# Fitting a minibinder to L-threonylcarbamoyladenylate synthase

How do we cover a surface that mixes oily side chains with charged ones? Burying hydrocarbon usually pays, but taking water away from a charge is costly unless we supply a partner. That is the problem at this site on L-threonylcarbamoyladenylate synthase from Actinomycetes.

Here is the target: MSSVVDATDPGSRDVAVTAAVEAVRSGDIVVIPTDTVYGVGCDAFDAAAVGKVLTAKGRGREMPPPVLIPNVATVDGLARDVPAYARALMERFWPGPLTVVLTAQSSLMWDLGETNGTVALRVPDDEVALAVLGAVGPMAVTSANTTGAAPATTAAAAQQQLGDAVAVYVDGGAAAGGPASTIVDCTGVDPIVLRPGPITGEEVDEVAAHVRRQSAQQVSSAWPGMPAQQPAADVAPAGSAAAPGSPGSPASARPPRPGPRIAGRRRR

And here is our starting minibinder, 77 residues long: MESEEERRRRRAREIVQEIAARYFEEKQDRLKTFEEVKKYLREKIRELSDEGLSEEELDLIFHRLLMALFVEGDFQQ

This is the structural model for those sequences.
């Protein structure tokens, strides 16, 4: 009892999106296009539907699906202790092929499987996917294939693999089929690239380094009365002062050195 | 300034990163079942772990690797 609905034409896209949204709200699983491959997914807050996604793929709970979200603001409802570098990565690369692993909010009423207190999030760069996400909210979505098979790049290929397990297949045309997203573990003080993808480790490191420099600069300029150079309690967050890169340590309850600066009238 | 707990977390993340990198460089085209991958991960965790990590931390490393390797994907090339 599955259907394929056409989203390749603007005239039918709204109907196709509505069909997917209705299926998701009914506790069913759906296939939607994304900017990489077709995904099979469900309401992230519907544990029974998450079980249907895992069963359709032939996976157990030790491999929880990632969660797609409609916009970056959604992150704050799902994750906590989000590092500044992770926010910079999201701002730079979302919508797009970046997945960030973050510490999940502790009180979420969902069950994605054995997540160990984390969640993998992405804002996909696909208009159809974003329309469904905007109506439903967060969705648990993984590649639309049975385990061991190639991910589907068309709705027909997804249907051939997943059959009647899926209520609605949204046909957005052929997906590009490029590399899966870059996965960055953002649960610690520095980013770690867990899976290579379209965003390089150098790009990730560059964003993190820039954020670290901005944080050190803001702390330095917010320290009134510091001697001019002082940049003394050094602004280097990395080594001695920057711990796992930390700025702002009260390691010297006072700041480092003598002179005015720079003074000037900075904004805060 | 790094506390003992922070040091253990940093070591655990280093182990995750090292195993994930080796998997994508050497094994992703060779290991074709979840059981093969799980066995490989357990072996590598055992080889790289040191005396500072608890069984809970070792389980966390294992599950983080499974999540990282199979988020949005499978055994495809």
């Amino acid at each position: 009892m599955s259907s394929v609905v056409d989203a390749t034409d603007p005239g039918s896209r709204d109907v196709a999106v509505t069909a997917a949204v209705e299926a998701v709200r009914s506790g069913d699983i759906v296939v939607i296009p994304t900017d990489t491959v077709y995904g099979v997914g469900c309401d992230a807050f519907d544990a029974a539907a998450v079980g249907k996604v895992l069963t359709a793929k032939g996976r157990g709970r030790e491999m929880p699906p990632p969660v797609l979200i409609p916009n970056v603001a959604t992150v704050d409802g799902l994750a906590r202790d989000v590092p500044a570098y992770a926010r910079a990565l999201m701002e730079r690369f979302w919508p797009g092929p970046l997945t960030v692993v973050l510490t999940a909010q502790s009180s979420l009423m969902w069950d994605l499987g054995e997540t160990n207190g984390t969640v993998a999030l992405r804002v996909p760069d696909d208009e159809v996917a974003l329309a469904v996400l905007g109506a439903v909210g967060p969705m648990a979505v993984t590649s639309a294939n049975t385990t061991g098979a190639a991910p589907a790049t068309t709705a027909a290929a997804a249907q051939q693999q997943l059959g009647d397990a899926v209520a609605v297949y949204v046909d957005g045309g052929a997906a590009a089929g490029g590399p899966a997203s870059t996965i960055v573990d953002c649960t610690g003080v520095d980013p770690i690239v867990l899976r290579p993808g379209p965003i390089t480790g150098e790009e990730v490191d560059e964003v993190a380094a820039h954020v670290r420099r901005q944080s050190a600069q803001q702390v330095s300029s917010a320290w009134p009365g510091m001697p001019a150079q002082q940049p003394a309690a050094d602004v280097a967050p990395a080594g001695s002062a920057a711990a796992p890169g930390s700025p702002g340590s009260p390691a010297s309850a006072r700041p480092p050195r003598p002179g005015p600066r720079i003074a000037g009238r900075r904004r805060r | 300034m790094e506390s003992e707990e922070e040091r253990r977390r940093r070591r655990a993340r280093e182990i995750v990163q090292e195993i994930a990198a080796r998997y994508f460089e050497e094994k992703q085209d060779r290991l074709k079942t979840f059981e093969e991958v799980k066995k490989y991960l357990r072996e590598k965790i055992r080889e790289l772990s040191d005396e500072g990590l608890s069984e809970e931390e070792l389980d966390l490393i294992f599950h983080r690797l499974l999540m990282a390797l199979f988020v949005e994907g499978d055994f495809q090339q």

Every structure and binding effect we discuss is computed, not measured. Each mutant is built on the current lead, meaning the best design so far, and all changes are in the binder.

## 1. Leu60Arg

We begin in helix 3, where Leu60 rests against target Asn116. With Leu60Arg, predicted binding goes down, so we keep leucine. Arginine still reaches Asn116, but binder Val71 and Gly73 lose backbone hydrogen bonds to the target. The cost may therefore arise away from the change itself.

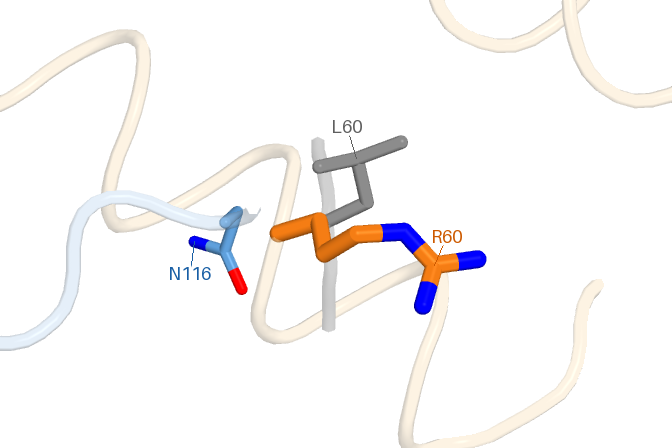
Leu60Arg beside target Asn116, with the old side chain gray, the new one orange and the target blue. In every panel, a dashed line is a polar contact in that particular model; the text counts only contacts that most of the models share.

## 2. His63Gln

One turn along, His63 also touches target Asn116. In terms of predicted binding, His63Gln is neither a gain nor a loss, and histidine stays. Glutamine keeps that contact, suggesting that either polar side chain can serve.

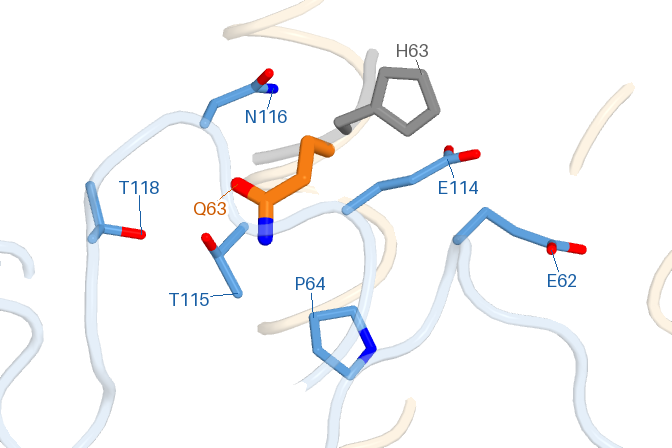
His63Gln near target Glu62, Glu114 and Asn116.

## 3. Phe24Tyr+Phe34Gln+Phe70His

Phe24, in helix 1, lies against target Arg195 and Pro196. Phe34, in helix 2, touches target Arg59, Met63 and Thr147, and Phe70, in helix 3, shares that methionine. As for this mutant, it is predicted to bind far more loosely than the current lead.

Tyr24 has no stable contact, and binder Arg13 loses its salt bridge to target Asp185. Gln34 and His70 still meet Met63, though polar groups may cover it less well.

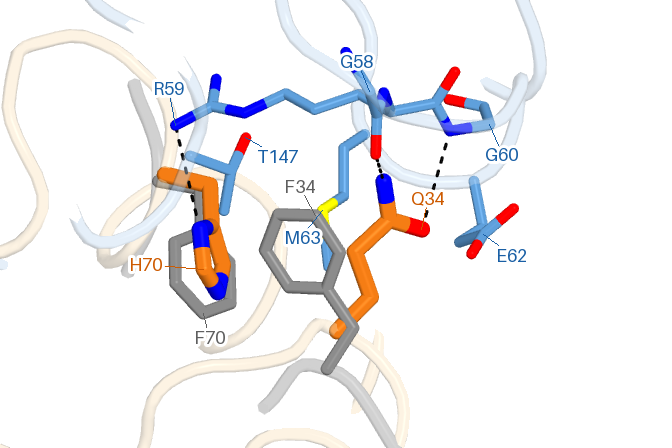
Phe34Gln and Phe70His around target Arg59 and Met63.

## 4. Lys38Asn+Glu72Asn+Phe75Arg

Lys38, in helix 2, pairs with target Glu62. In the loop after helix 3, Glu72 forms salt bridges with target Arg122 and Arg195 and hydrogen bonds with Thr36 and Ser181, while Phe75 touches target Gly148.

These changes yield a far looser predicted binder. It cannot be placed reliably, so we have no new contacts to read. Removing salt bridges at two sites is a plausible cause.

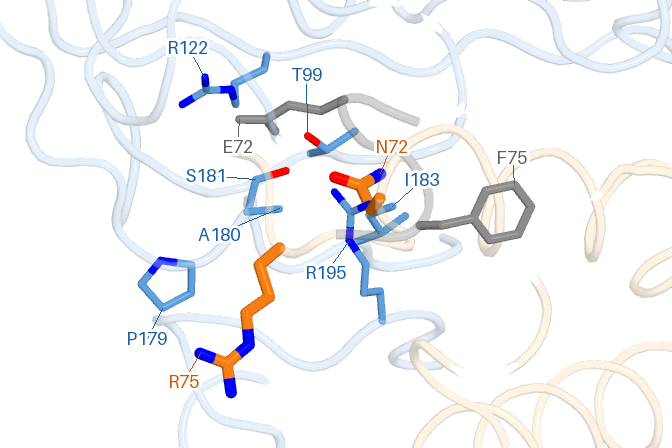
Glu72Asn and Phe75Arg, overlaid on the current lead's pose, near target Arg122 and Arg195.

## 5. Phe24Tyr+Lys38Ala+Gly73Asp

Phe24 covers target Arg195 and Pro196, Lys38 pairs with target Glu62, and the loop's Gly73 makes a backbone hydrogen bond to target Arg59. Relative to the current lead, the modelled changes seem to disfavor complex formation.

Tyr24 holds its contacts this time, and Asp73 gains salt bridges to target Lys57 and Arg59. But the binder shifts, losing the bridges from its positions 13 and 38. The new ion pairs apparently do not compensate.

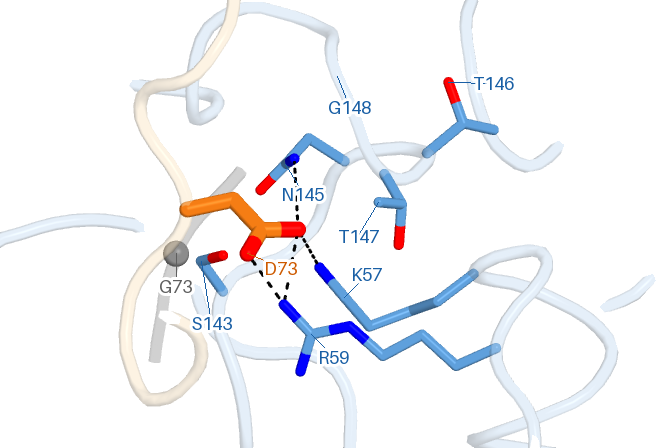
Gly73Asp among target Lys57, Arg59 and Asn145.

## 6. Gln17Arg+His63Phe+Val71Ser

Gln17, in helix 1, touches target Ile192, His63 meets target Asn116, and the loop's Val71 nestles against target Pro66 and Ile183. With these changes, predicted binding goes down sharply.

Arg17 and Phe63 retain the old partners, but Ser71 leaves Ile183, and binder Glu72 loses its bond to target Thr36. We cannot assign the damage to any one change.

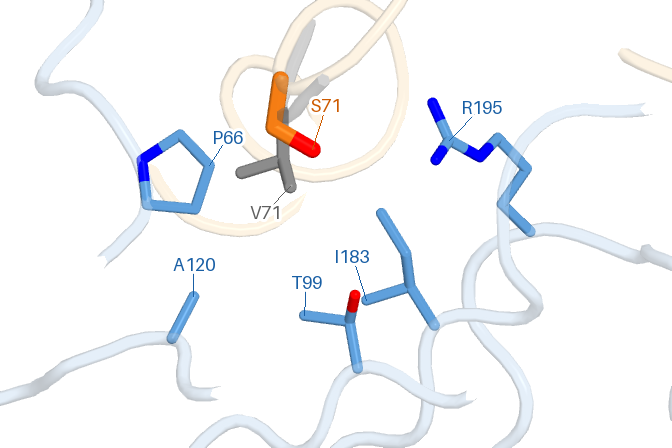
Val71Ser near target Pro66, Ile183 and Arg195.

## 7. Phe24Met+Arg64Val+Glu72Met

Phe24 sits on target Arg195 and Pro196, Arg64 in helix 3 pairs with target Asp185, and Glu72 engages target Arg122 and Arg195. In predicted binding, this mutant is a long step backward. No dependable bound arrangement emerges. Neither valine nor methionine can form a salt bridge, which probably contributes.

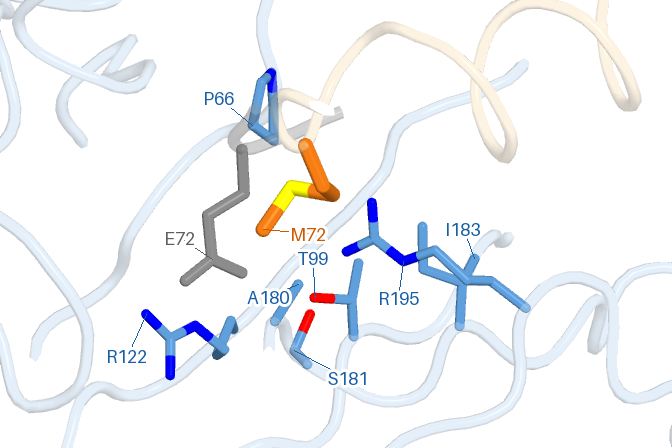
Glu72Met beside target Arg122, Ser181 and Arg195.

## 8. Phe34Leu+Met67Phe+Val71Glu

Phe34 touches target Arg59, Met63 and Thr147; Met67, in helix 3, touches target Val101; and Val71 meets target Pro66 and Ile183. As for this combination, it is predicted to bind more tightly, and it becomes the current lead.

Phe67 spreads across target Pro66, Thr99, Val101, Ala120 and Ile183. Glu71 gains a salt bridge to target Arg59 and a hydrogen bond to Thr142, while Leu34 keeps only the methionine contact. A ring on a largely nonpolar patch and an acid beside arginine both make sense, but the credit belongs to the set.

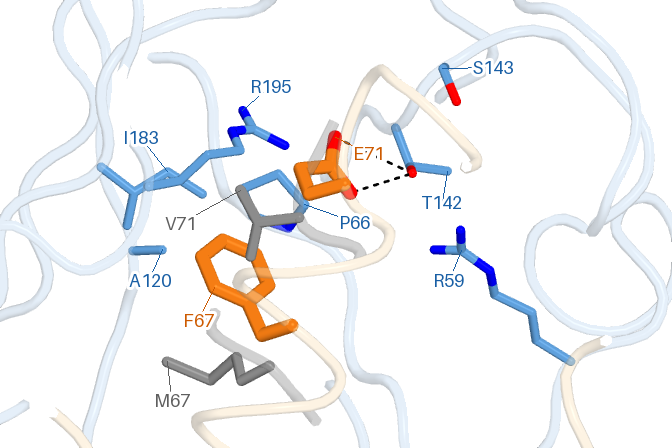
Val71Glu and Met67Phe with target Arg59, Pro66, Thr142 and Ile183.

## 9. Ala21Glu+Phe67Gln+Glu71Val

Ala21, in helix 1, has no lasting target contact, Phe67 covers that nonpolar patch, and Glu71 pairs with target Arg59. Applied to the current lead, these changes yield a looser predicted binder.

Glu21 finds no partner, Gln67 trades the ring's packing for a hydrogen bond to target Thr118, and Val71 packs without a salt bridge. Either of those losses could explain the decline.

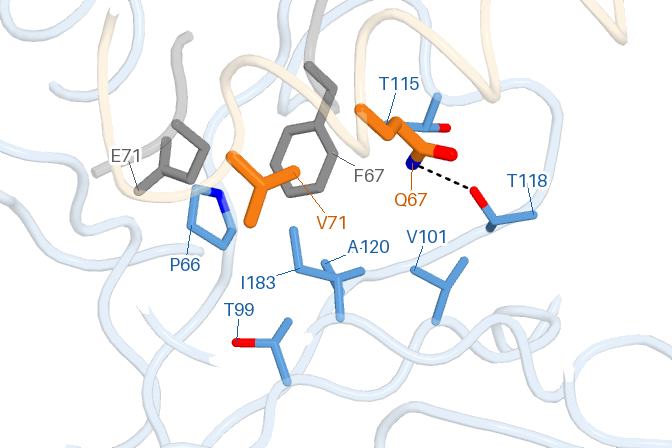
Glu71Val and Phe67Gln near target Pro66, Thr118 and Ile183.

## 10. His63Phe+Phe67Asn+Gln76Glu

His63 now hydrogen-bonds to target Glu114 and Asn116, Phe67 occupies its patch, and Gln76, near the binder's end, grazes target Gly148 through Ala150. Relative to the current lead, the modelled changes seem to strongly disfavor complex formation.

The binder shifts, and although Glu76 settles against target Ala150, Phe63 and Asn67 make only glancing contact. Helix 3 probably suffers from losing polar and nonpolar attachments together.

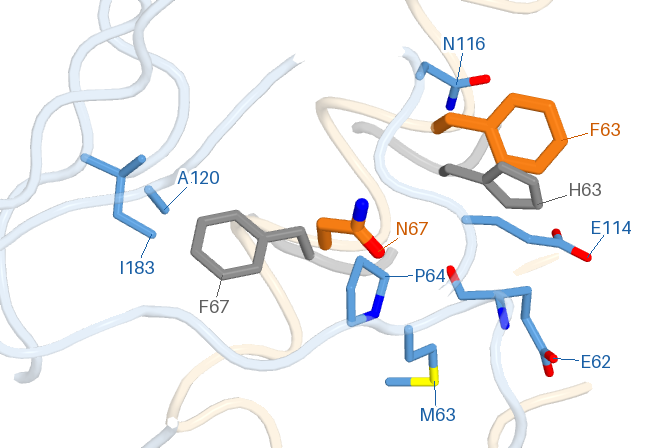
Phe67Asn and His63Phe near target Glu62, Pro64 and Asn116.

## 11. Val16Leu

Back in helix 1, Val16 just brushes target Leu194. With Val16Leu, predicted binding goes up, and we carry this mutant forward as the current lead. Leucine now sits against Leu194. Its extra carbon likely closes a gap between oily surfaces, and here the credit goes to a single change.

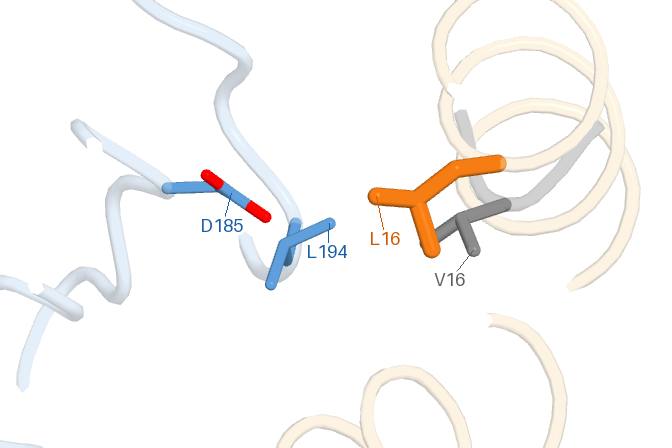
Val16Leu beside target Asp185 and Leu194.

## 12. Ala20Met+Leu66Ser+Ala68Trp

Ala20 in helix 1 and Ala68 in helix 3 both touch target Leu194, while Leu66 meets target Met63. In predicted binding, this mutant is a major step backward. Its position on the target is uncertain, but I suspect crowding, since two large side chains replace methyl groups already in contact.

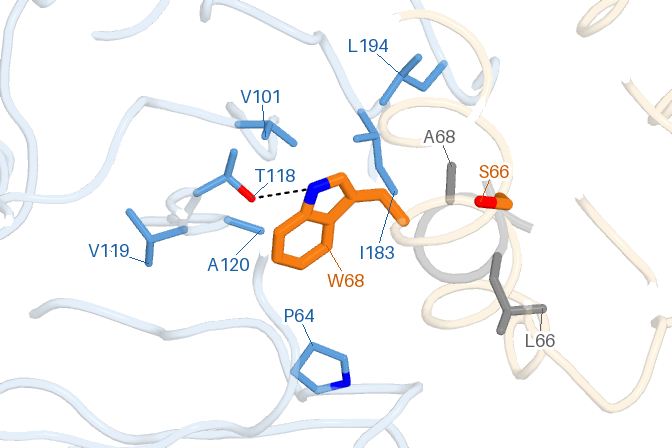
Ala68Trp and Leu66Ser with target Pro64, Ile183 and Leu194.

## 13. Phe24Leu

Phe24 spans target Arg195 and Pro196. As for Phe24Leu, it is expected to bind more loosely, so phenylalanine stays. Leucine keeps the proline contact but loses the arginine. A broad, flat ring probably covers both more easily than a branched chain can.

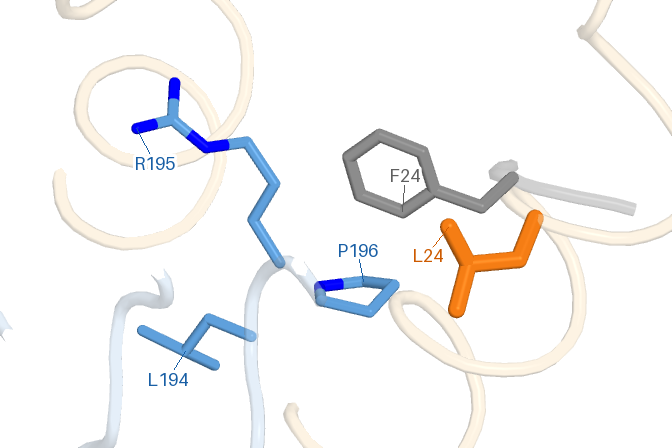
Phe24Leu beside target Arg195 and Pro196.

## 14. His63Phe+Leu66Ala+Glu72Gly

His63 bonds to target Glu114, Leu66 touches target Met63, and Glu72 holds target Arg122 and Arg195. Together, these changes yield a far looser predicted binder.

Phe63 packs around target Glu114 without the hydrogen bond, Ala66 loses contact, and Gly72 scarcely reaches Arg195. Losing the glutamate's polar network is a likely contributor, though it is not isolated here.

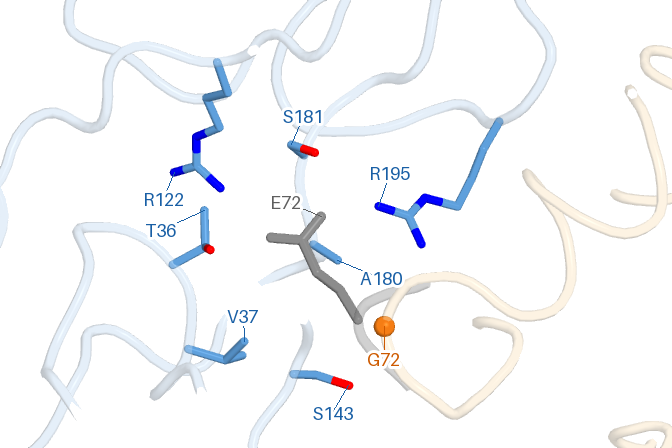
Glu72Gly among target Thr36, Arg122, Ser181 and Arg195.

## 15. Phe24Trp+Leu34Glu+Glu71Ser

Phe24 covers target Arg195 and Pro196, Leu34 touches target Met63, and Glu71 pairs with target Arg59. The modelled changes seem to leave complex formation about the same, and the current lead stands.

Trp24 keeps the ring contacts and adds a hydrogen bond to target Leu194's backbone. Ser71 gives up the Arg59 salt bridge, but Glu34 forms one. Perhaps that arginine accepts an acid from either position.

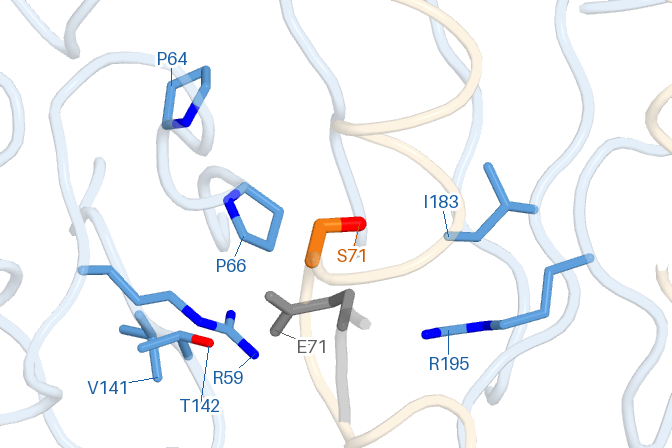
Glu71Ser near target Arg59, Pro66 and Thr142.

## 16. Leu16Phe+Leu34Ile+Ala68Leu

Leu16 and Ala68 both rest on target Leu194, and Leu34 on target Met63. With these changes, predicted binding drops steeply. There is no trustworthy pose to inspect, but added bulk around Leu194 is again a reasonable suspect.

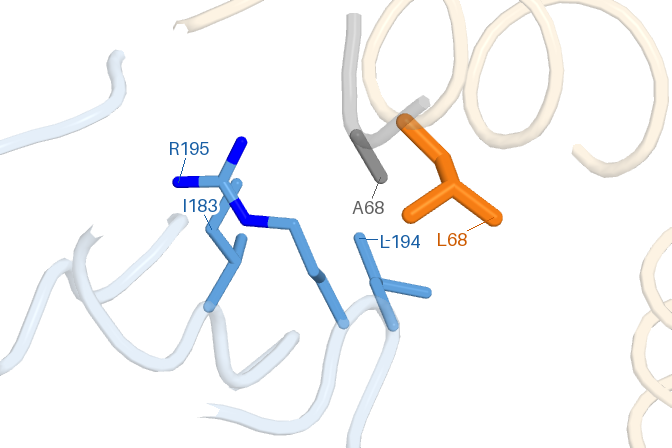
Ala68Leu beside target Ile183, Leu194 and Arg195.

## What this target wants

Our best design carries Val16Leu+Phe34Leu+Met67Phe+Val71Glu and is predicted to bind far better than the start.

Its sequence is: MESEEERRRRRAREILQEIAARYFEEKQDRLKTLEEVKKYLREKIRELSDEGLSEEELDLIFHRLLFALFEEGDFQQ

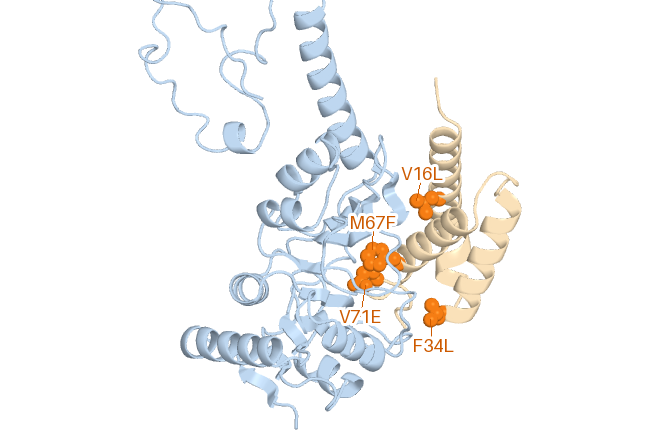
The whole final complex, with the target pale blue, the binder pale orange and the changed side chains as orange spheres.

On the nonpolar surfaces, the predictions favor a careful match of size. Around target Leu194, that means leucine at binder position 16, apparently with small alanines at 20 and 68. They favor an aromatic ring at 24, against target Arg195 and Pro196, and phenylalanine at 67, over the patch around target Pro66 and Ile183.

For the polar groups, they favor binder Glu72 engaging target Arg122 and Arg195, and an acid at 71, or perhaps 34, facing target Arg59. The best design also keeps binder Arg13 and Arg64 at target Asp185, Lys38 at target Glu62, and a polar side chain at 63.

Much of this rests on grouped changes, so the individual roles remain inferences. With that caution, the predictions argue against arginine at binder position 60, phenylalanine at 63, a polar amide at 67, bulk at 20 or 68, and giving up the acid at 72.